Student: The target is the ribonuclease toxin immunity protein CdiI from Brevibacillus: MRNFEEYAQMFPNKEGNFSTVIEYFFLLSDHDFMEALESMAEGYGFSANYRGFNFPDSYHPEEDGYFEEGVEFFITYGPGGETNQTIIDNHSYVMYLEIACNDFLTRHSQFDDEVKRYLAQIRDNLNLYK

The starting binder is: AFREVWRFLQSMEEAGVRDYEYVDKSLRQAVLRPIGKDDEERRDQRYVFIQAIRAFLERGEYPTREEARDAFREAFGDELLN

Tutor: All structures and outcomes here are computed predictions about the interface, not measurements.

Student: The first round is S26A+R28M. Binder S26 hydrogen-bonds to target S47, while R28 contacts target S58 and Y59 and forms a salt bridge with E63. Is this predicted to improve on the start?

Tutor: No, it is a large step backward, with no reliable pose. Methionine cannot form that salt bridge and alanine has no hydroxyl, but this round cannot separate the two losses.

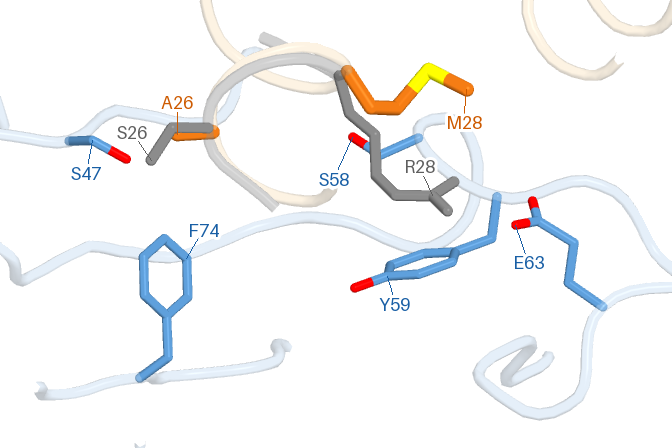
S26A+R28M, overlaid on the earlier pose near target S47, S58, Y59 and E63, with old side chains gray, new ones orange and target residues blue. Dashes in these pictures mark polar contacts in a single prediction; the discussion ignores those that don't recur across predictions.

Student: Binder G16 grazes target P79. K25 pairs with target E72, bonds to N54 and Y59, and rests against F74. Should I expect G16I+K25N to boost binding?

Tutor: No, expect a steep decline. The binder cannot be placed with confidence. Asparagine lacks lysine's reach and charge, though isoleucine might also strain the glycine's loop.

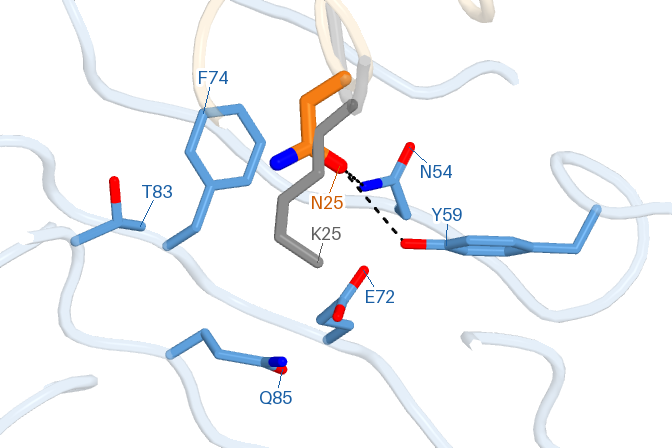
K25N beside target N54, Y59, E72 and F74.

Student: Binder Y47 lies against target H60 and E63, and S26 bonds to target S47. Does S26A+Y47R weaken predicted binding?

Tutor: Yes, greatly, leaving no trustworthy pose. Arginine may be a poor substitute for a ring against H60, although S26A again confounds the comparison.

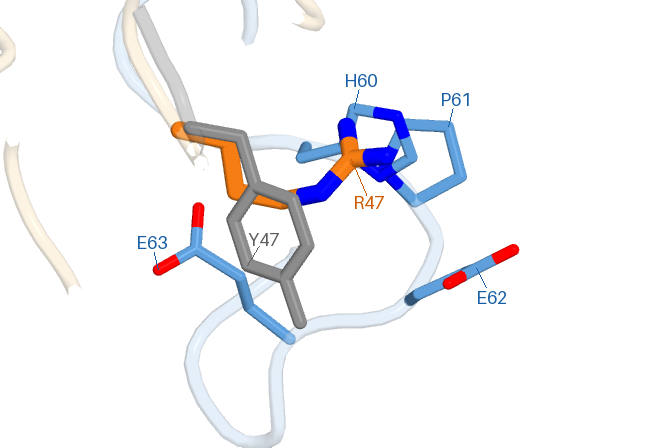
Y47R, overlaid on the earlier pose near target H60 and E63.

Student: What about S26A+L32N, changing that same serine and the leucine against target Y44? Is it a predicted improvement?

Tutor: Yes, and it becomes the best design so far. A26 only brushes target S47, so the serine's hydrogen bond appears dispensable. N32 keeps the Y44 contact, and its amide may suit the polar target D57 and S58 nearby.

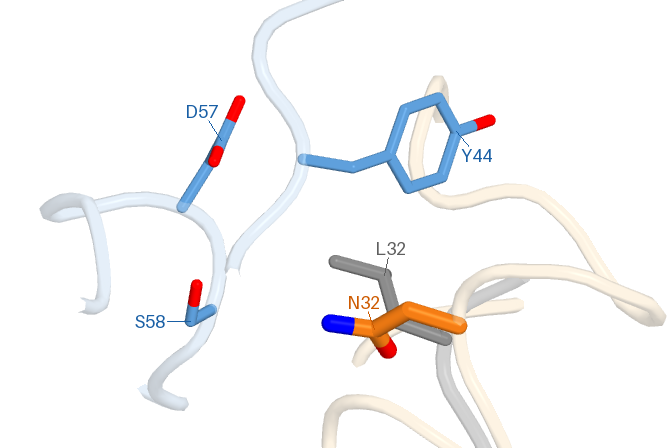
L32N among target Y44, D57 and S58.

Student: Binder V17 touches target Y50 and P79, R33 engages target S39, E42 and Y44, and R46 bonds to target D57's backbone. Should I expect a boost from V17A+R33Y+R46Y?

Tutor: No, expect a sharp drop, with no dependable pose. Removing two arginines that face an acidic surface may be costly, but so may shrinking the valine.

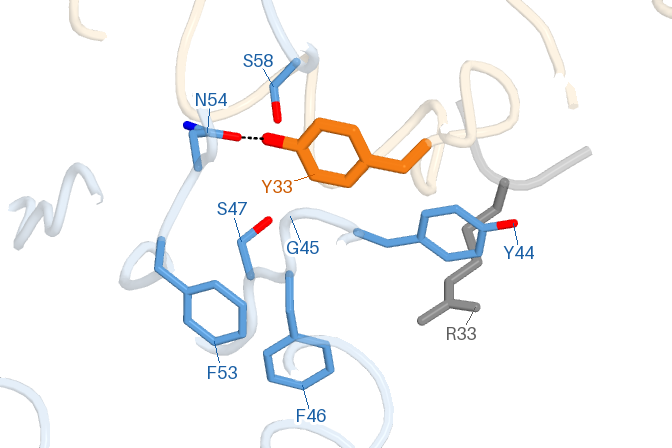
R33Y with target Y44, G45, F46 and S58.

Student: Binder Y22 sits against target Y50, F74 and T76, R28 pairs with target E63, and N32 meets target Y44. Does Y22Q+R28Q+N32Y weaken binding in the model?

Tutor: Yes, severely, and the placement becomes uncertain. Glutamine supplies neither the aromatic face nor the positive charge, which could explain it, as could the added bulk at 32.

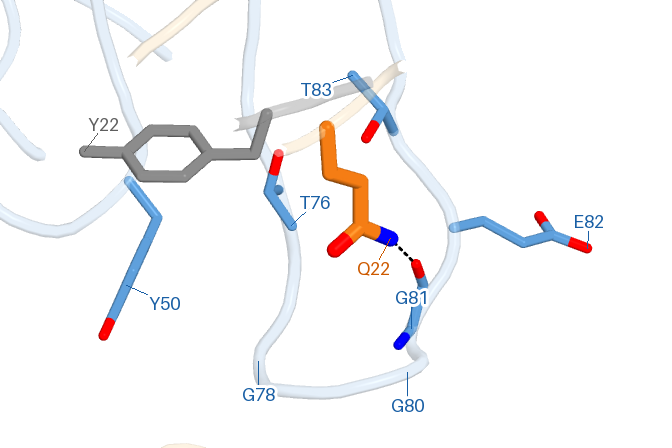
Y22Q near target Y50, T76 and T83.

Student: Binder A26 skims target S47, R28 contacts target S58, Y59 and E63, and Y47 meets target H60, E62 and E63. Is A26P+R28K+Y47W predicted to beat the best design so far?

Tutor: No, it falls far behind. K28 keeps the salt bridge but loses the bond to target S58's backbone, while W47 still covers H60 and E63. Binder residues 17 to 19 also lose contacts, perhaps because proline distorts the adjoining helix.

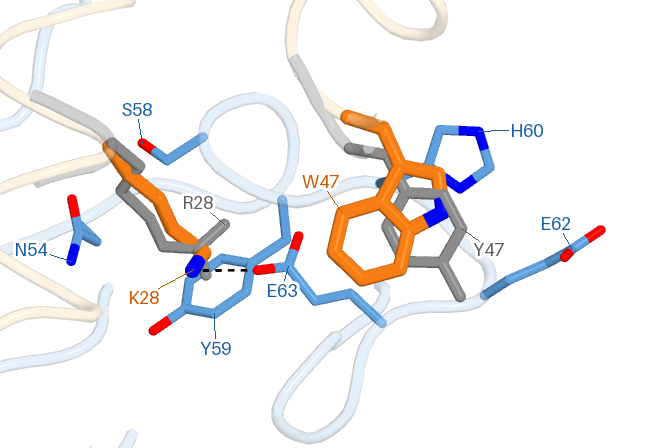
R28K+Y47W beside target S58, Y59, H60 and E63.

Student: Binder E21 lightly touches target T83, while Y22 and R46 bond to the backbones of target Y50 and D57, respectively. Should I expect E21D+Y22F+R46Y to boost binding?

Tutor: No, expect a decline. D21 stays marginal, and Y46 bonds to the target backbone from D57 to Y59. F22 keeps target Y50 and F74 but loses T76 and the hydrogen bond. That loss may matter, though no replacement is isolated.

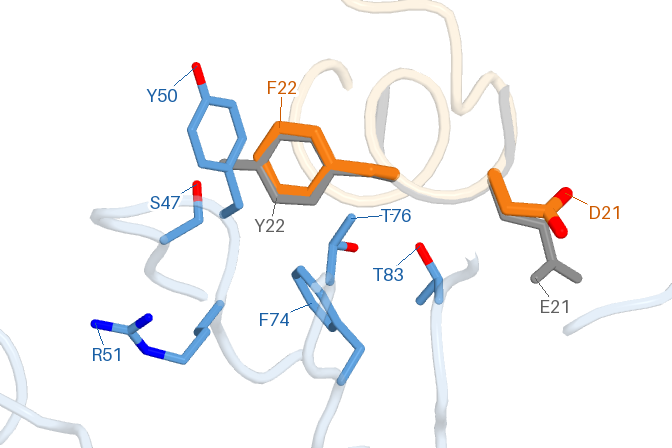
E21D+Y22F near target Y50, F74, T76 and T83.

Student: Does Y22F+A26G+R46Q weaken predicted binding? It changes the same tyrosine and arginine, plus the alanine beside target S47.

Tutor: Yes, it does. F22 stays against target Y50, F74 and T76, but neither G26 nor Q46 holds a steady contact. Both Y22F variants decline, yet both also remove R46, and glycine may loosen the helix.

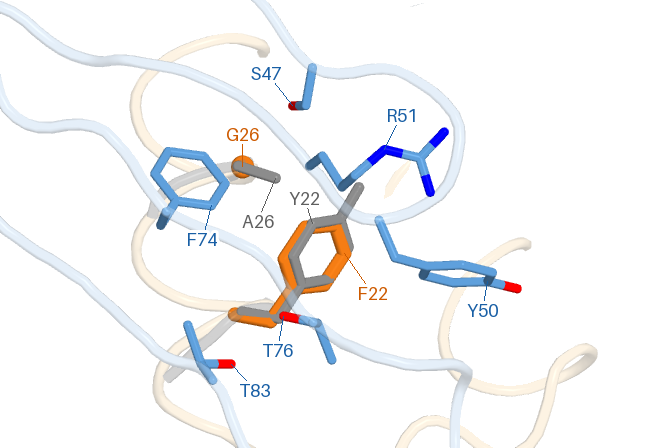
Y22F+A26G with target S47, Y50, F74 and T76.

Student: Binder L57 has no lasting contact with the target. Is L57F a predicted improvement?

Tutor: Yes, and it is carried forward. F57 also stays clear of the target, while binder Y22 gains contact with target S47 and K25 loses contact with target Q85. The larger ring might adjust the binder's own packing, but the contacts give no clear explanation.

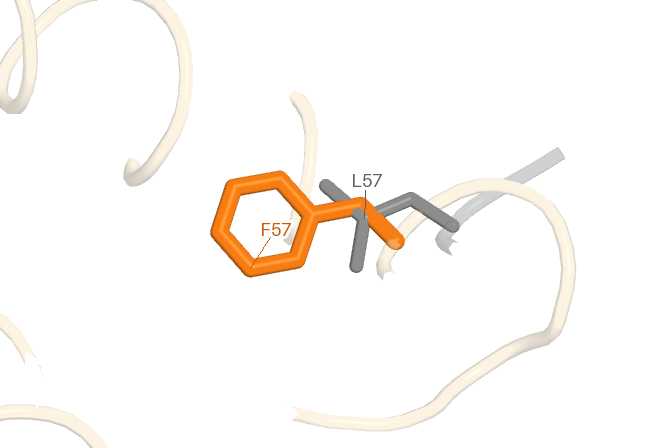
L57F, with no target residue close enough to draw.

Student: Binder D19 now bonds to target T76, while P34 and V48 make no steady target contact. Should I expect a boost from D19N+P34L+V48R?

Tutor: Yes, a boost is likely, making this the best design so far. N19 touches target T76 and bonds to P79, G81 and T83. Binder E21, N32 and R43 gain bonds to target Q85, S58 and P56, respectively. An amide can donate hydrogen bonds that aspartate's side chain cannot, which may suit this target loop. L34 and R48 stay off the interface but could help through helix stability or charge.

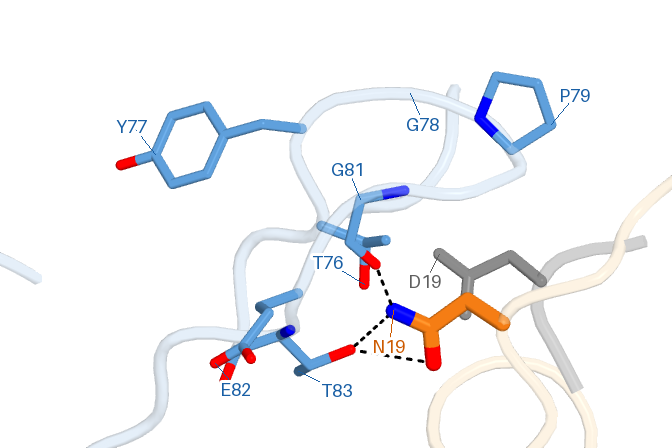
D19N beside target T76, P79, G81 and T83.

Student: Binder Q29 bonds to the backbones of target F46, S47 and F53, and also to N54. Does Q29W weaken predicted binding?

Tutor: Yes, by a lot. W29 leans on target Y44, G45 and F46, with hydrogen bonding only to G45's backbone. Glutamine's amide both donates and accepts, and a bulky indole apparently cannot reproduce that network.

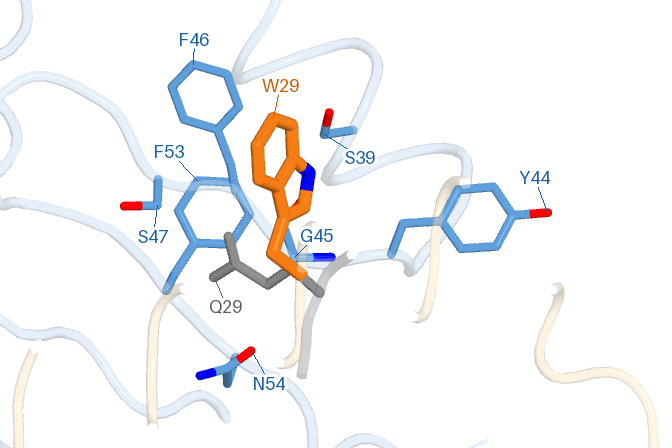
Q29W among target Y44, G45, F46, S47, F53 and N54.

Student: Binder R43 bonds to the backbones of target P56 and Y59 and touches P61. Is R43K predicted to be an improvement?

Tutor: No, it is roughly equal, so R43 stays. K43 keeps the Y59 bond and lies along target H60. A long, positive hydrogen-bond donor seems sufficient here.

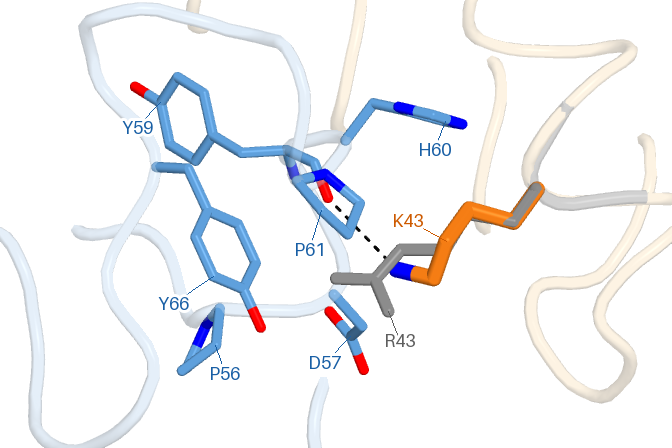
R43K near target P56, Y59, H60 and P61.

Student: Binder R18 makes a backbone bond with target P79, N32 bonds to target D57 and S58, and R33 to target S39 and E42. Should I expect R18A+N32D+R33N to boost binding?

Tutor: No, expect a decline. A18 keeps its bond, which needs no side chain. D32 loses target D57, and N33 retains only target Y44. Adding a negative charge and removing positive ones probably suits this acidic patch poorly.

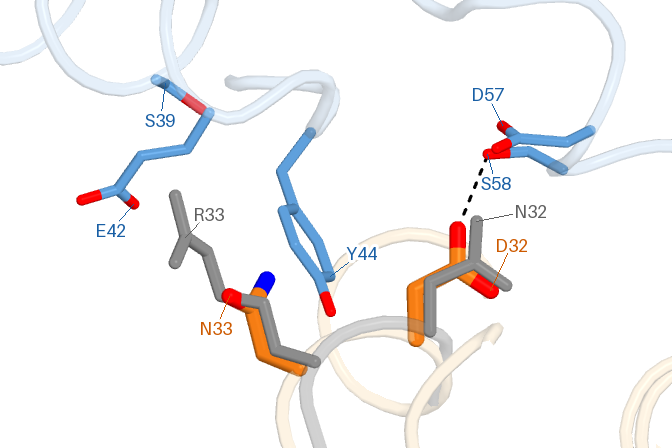
N32D+R33N with target S39, E42, Y44, D57 and S58.

Student: Binder N19 bonds to target P79, G81 and T83, and R28 to target S58 and E63. Does N19T+R28K weaken binding in the model?

Tutor: Yes, markedly. T19 merely grazes target G81, and K28 again keeps the salt bridge without the S58 backbone bond. Threonine may be too short, and lysine lacks arginine's spread of donors. Either could be responsible.

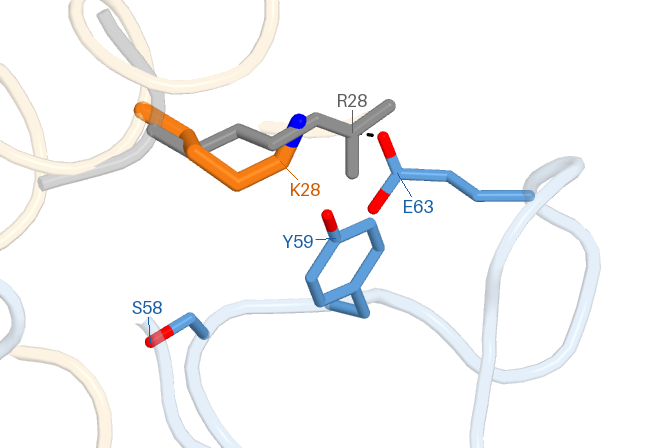
R28K beside target S58, Y59 and E63.

Student: Binder D44 bonds to target H60, while G16 and R54 just reach target P79 and E63, respectively. Is G16A+D44A+R54L a predicted improvement?

Tutor: No, a step backward. A44 cannot keep the H60 bond, and A16 and L54 make no steady contact. Binder R18 and N19 lose their backbone bonds to target P79, so the loop may need glycine's flexibility, though the lost H60 bond could matter too.

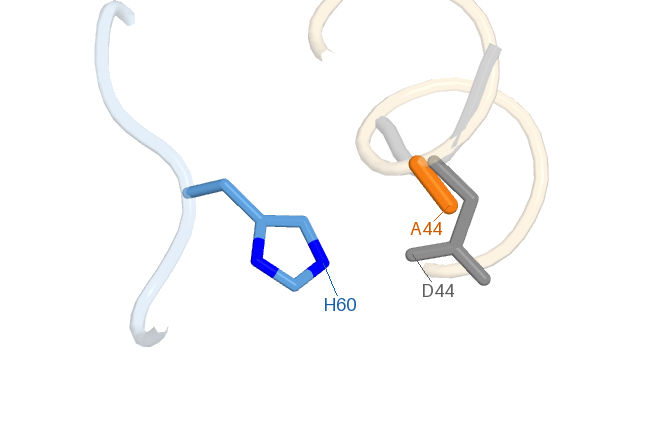
D44A next to target H60.

Student: Binder V17 touches target Y50, and Y22 now rests on target S47, Y50, F74 and T76. Should I expect a boost from V17F+Y22T?

Tutor: No, expect a large decline. F17 spreads over target Y50, T76, G78 and P79, but T22 reaches only T76 and T83, and the backbone bonds to P79 disappear. A ring at 17 apparently cannot compensate for losing the one at 22, and may itself displace the loop.

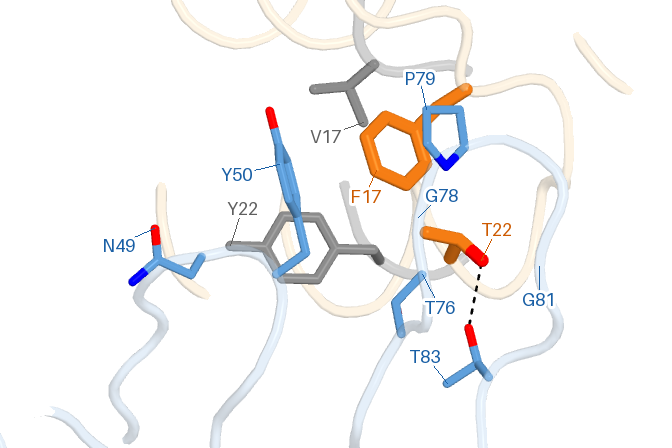
V17F+Y22T around target Y50, T76, P79 and T83.

Student: Binder R28 and R33 form salt bridges with target E63 and E42, and N32 bonds to target D57 and S58. Does R28V+N32Y+R33L weaken predicted binding?

Tutor: Yes, heavily. V28 touches only target S58 and L33 only Y44, while Y32 lies against D57 and bonds to S58's backbone. Nonpolar contact seems a poor trade for both salt bridges.

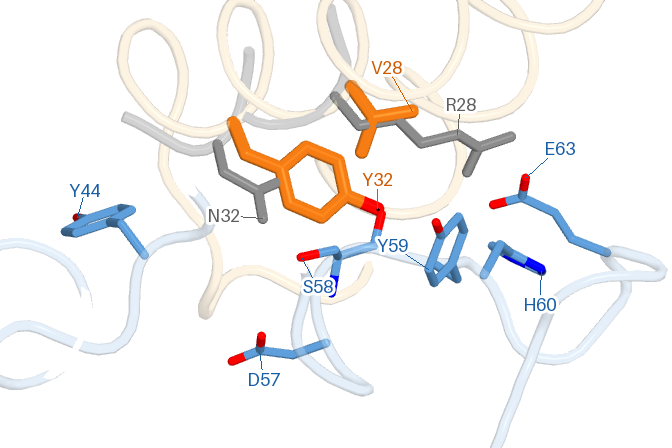
R28V+N32Y near target Y44, D57, S58 and E63.

Student: Is N19R predicted to be an improvement, given N19's contacts with target T76, P79, G81 and T83?

Tutor: No, a step backward. R19 only rests against target E82, and binder R18 loses its bond to target P79. This single replacement suggests that a compact amide fits the loop better than a long, charged side chain.

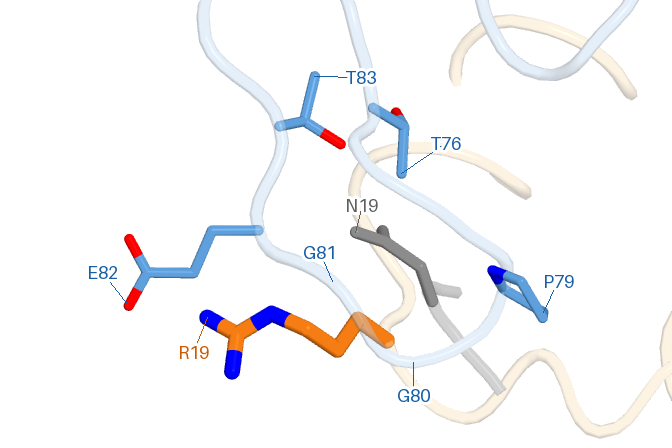
N19R with target T76, P79, G81, E82 and T83.

Student: Which design comes out best overall?

Tutor: The one carrying D19N+S26A+L32N+P34L+V48R+L57F, which is predicted to be far better than the start and has a confidently modelled interface. Its sequence is: AFREVWRFLQSMEEAGVRNYEYVDKALRQAVNRLIGKDDEERRDQRYRFIQAIRAFFERGEYPTREEARDAFREAFGDELLN

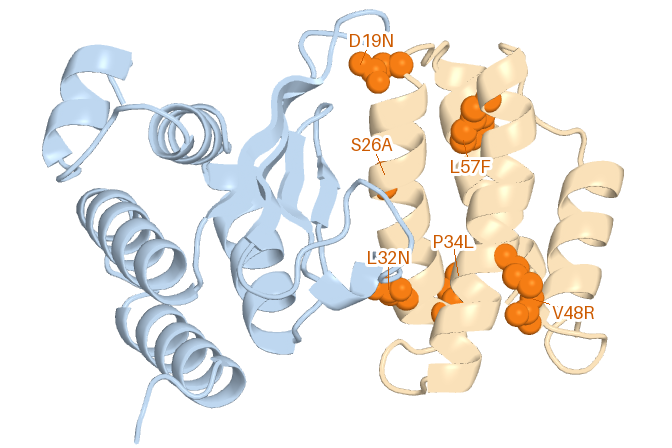
The final complex, with the target pale blue, the binder pale orange and the changed side chains as orange spheres.

Student: What does this target want from a binder?

Tutor: The predictions favor glutamine at binder position 29, bonding to the target backbone at F46, S47 and F53, and asparagine at 19, fitting the loop around target P79. Single replacements support both. They also favor phenylalanine at 57, away from the interface, and accept arginine or lysine at 43.

Combined replacements give less certain support for tyrosine at 22 against target Y50 and F74, and for K25, R28 and R33 pairing with target E72, E63 and E42. The favored design also has alanine at 26, asparagine at 32 beside target D57 and S58, and D44 and Y47 against target H60.

The predictions argue against bulk at 19 or 29, glycine or proline at 26, and replacing G16 or the ring at 22. They also disfavor giving up the positive charges facing the target's glutamates, and at 28 even lysine appears only in designs that fare far worse.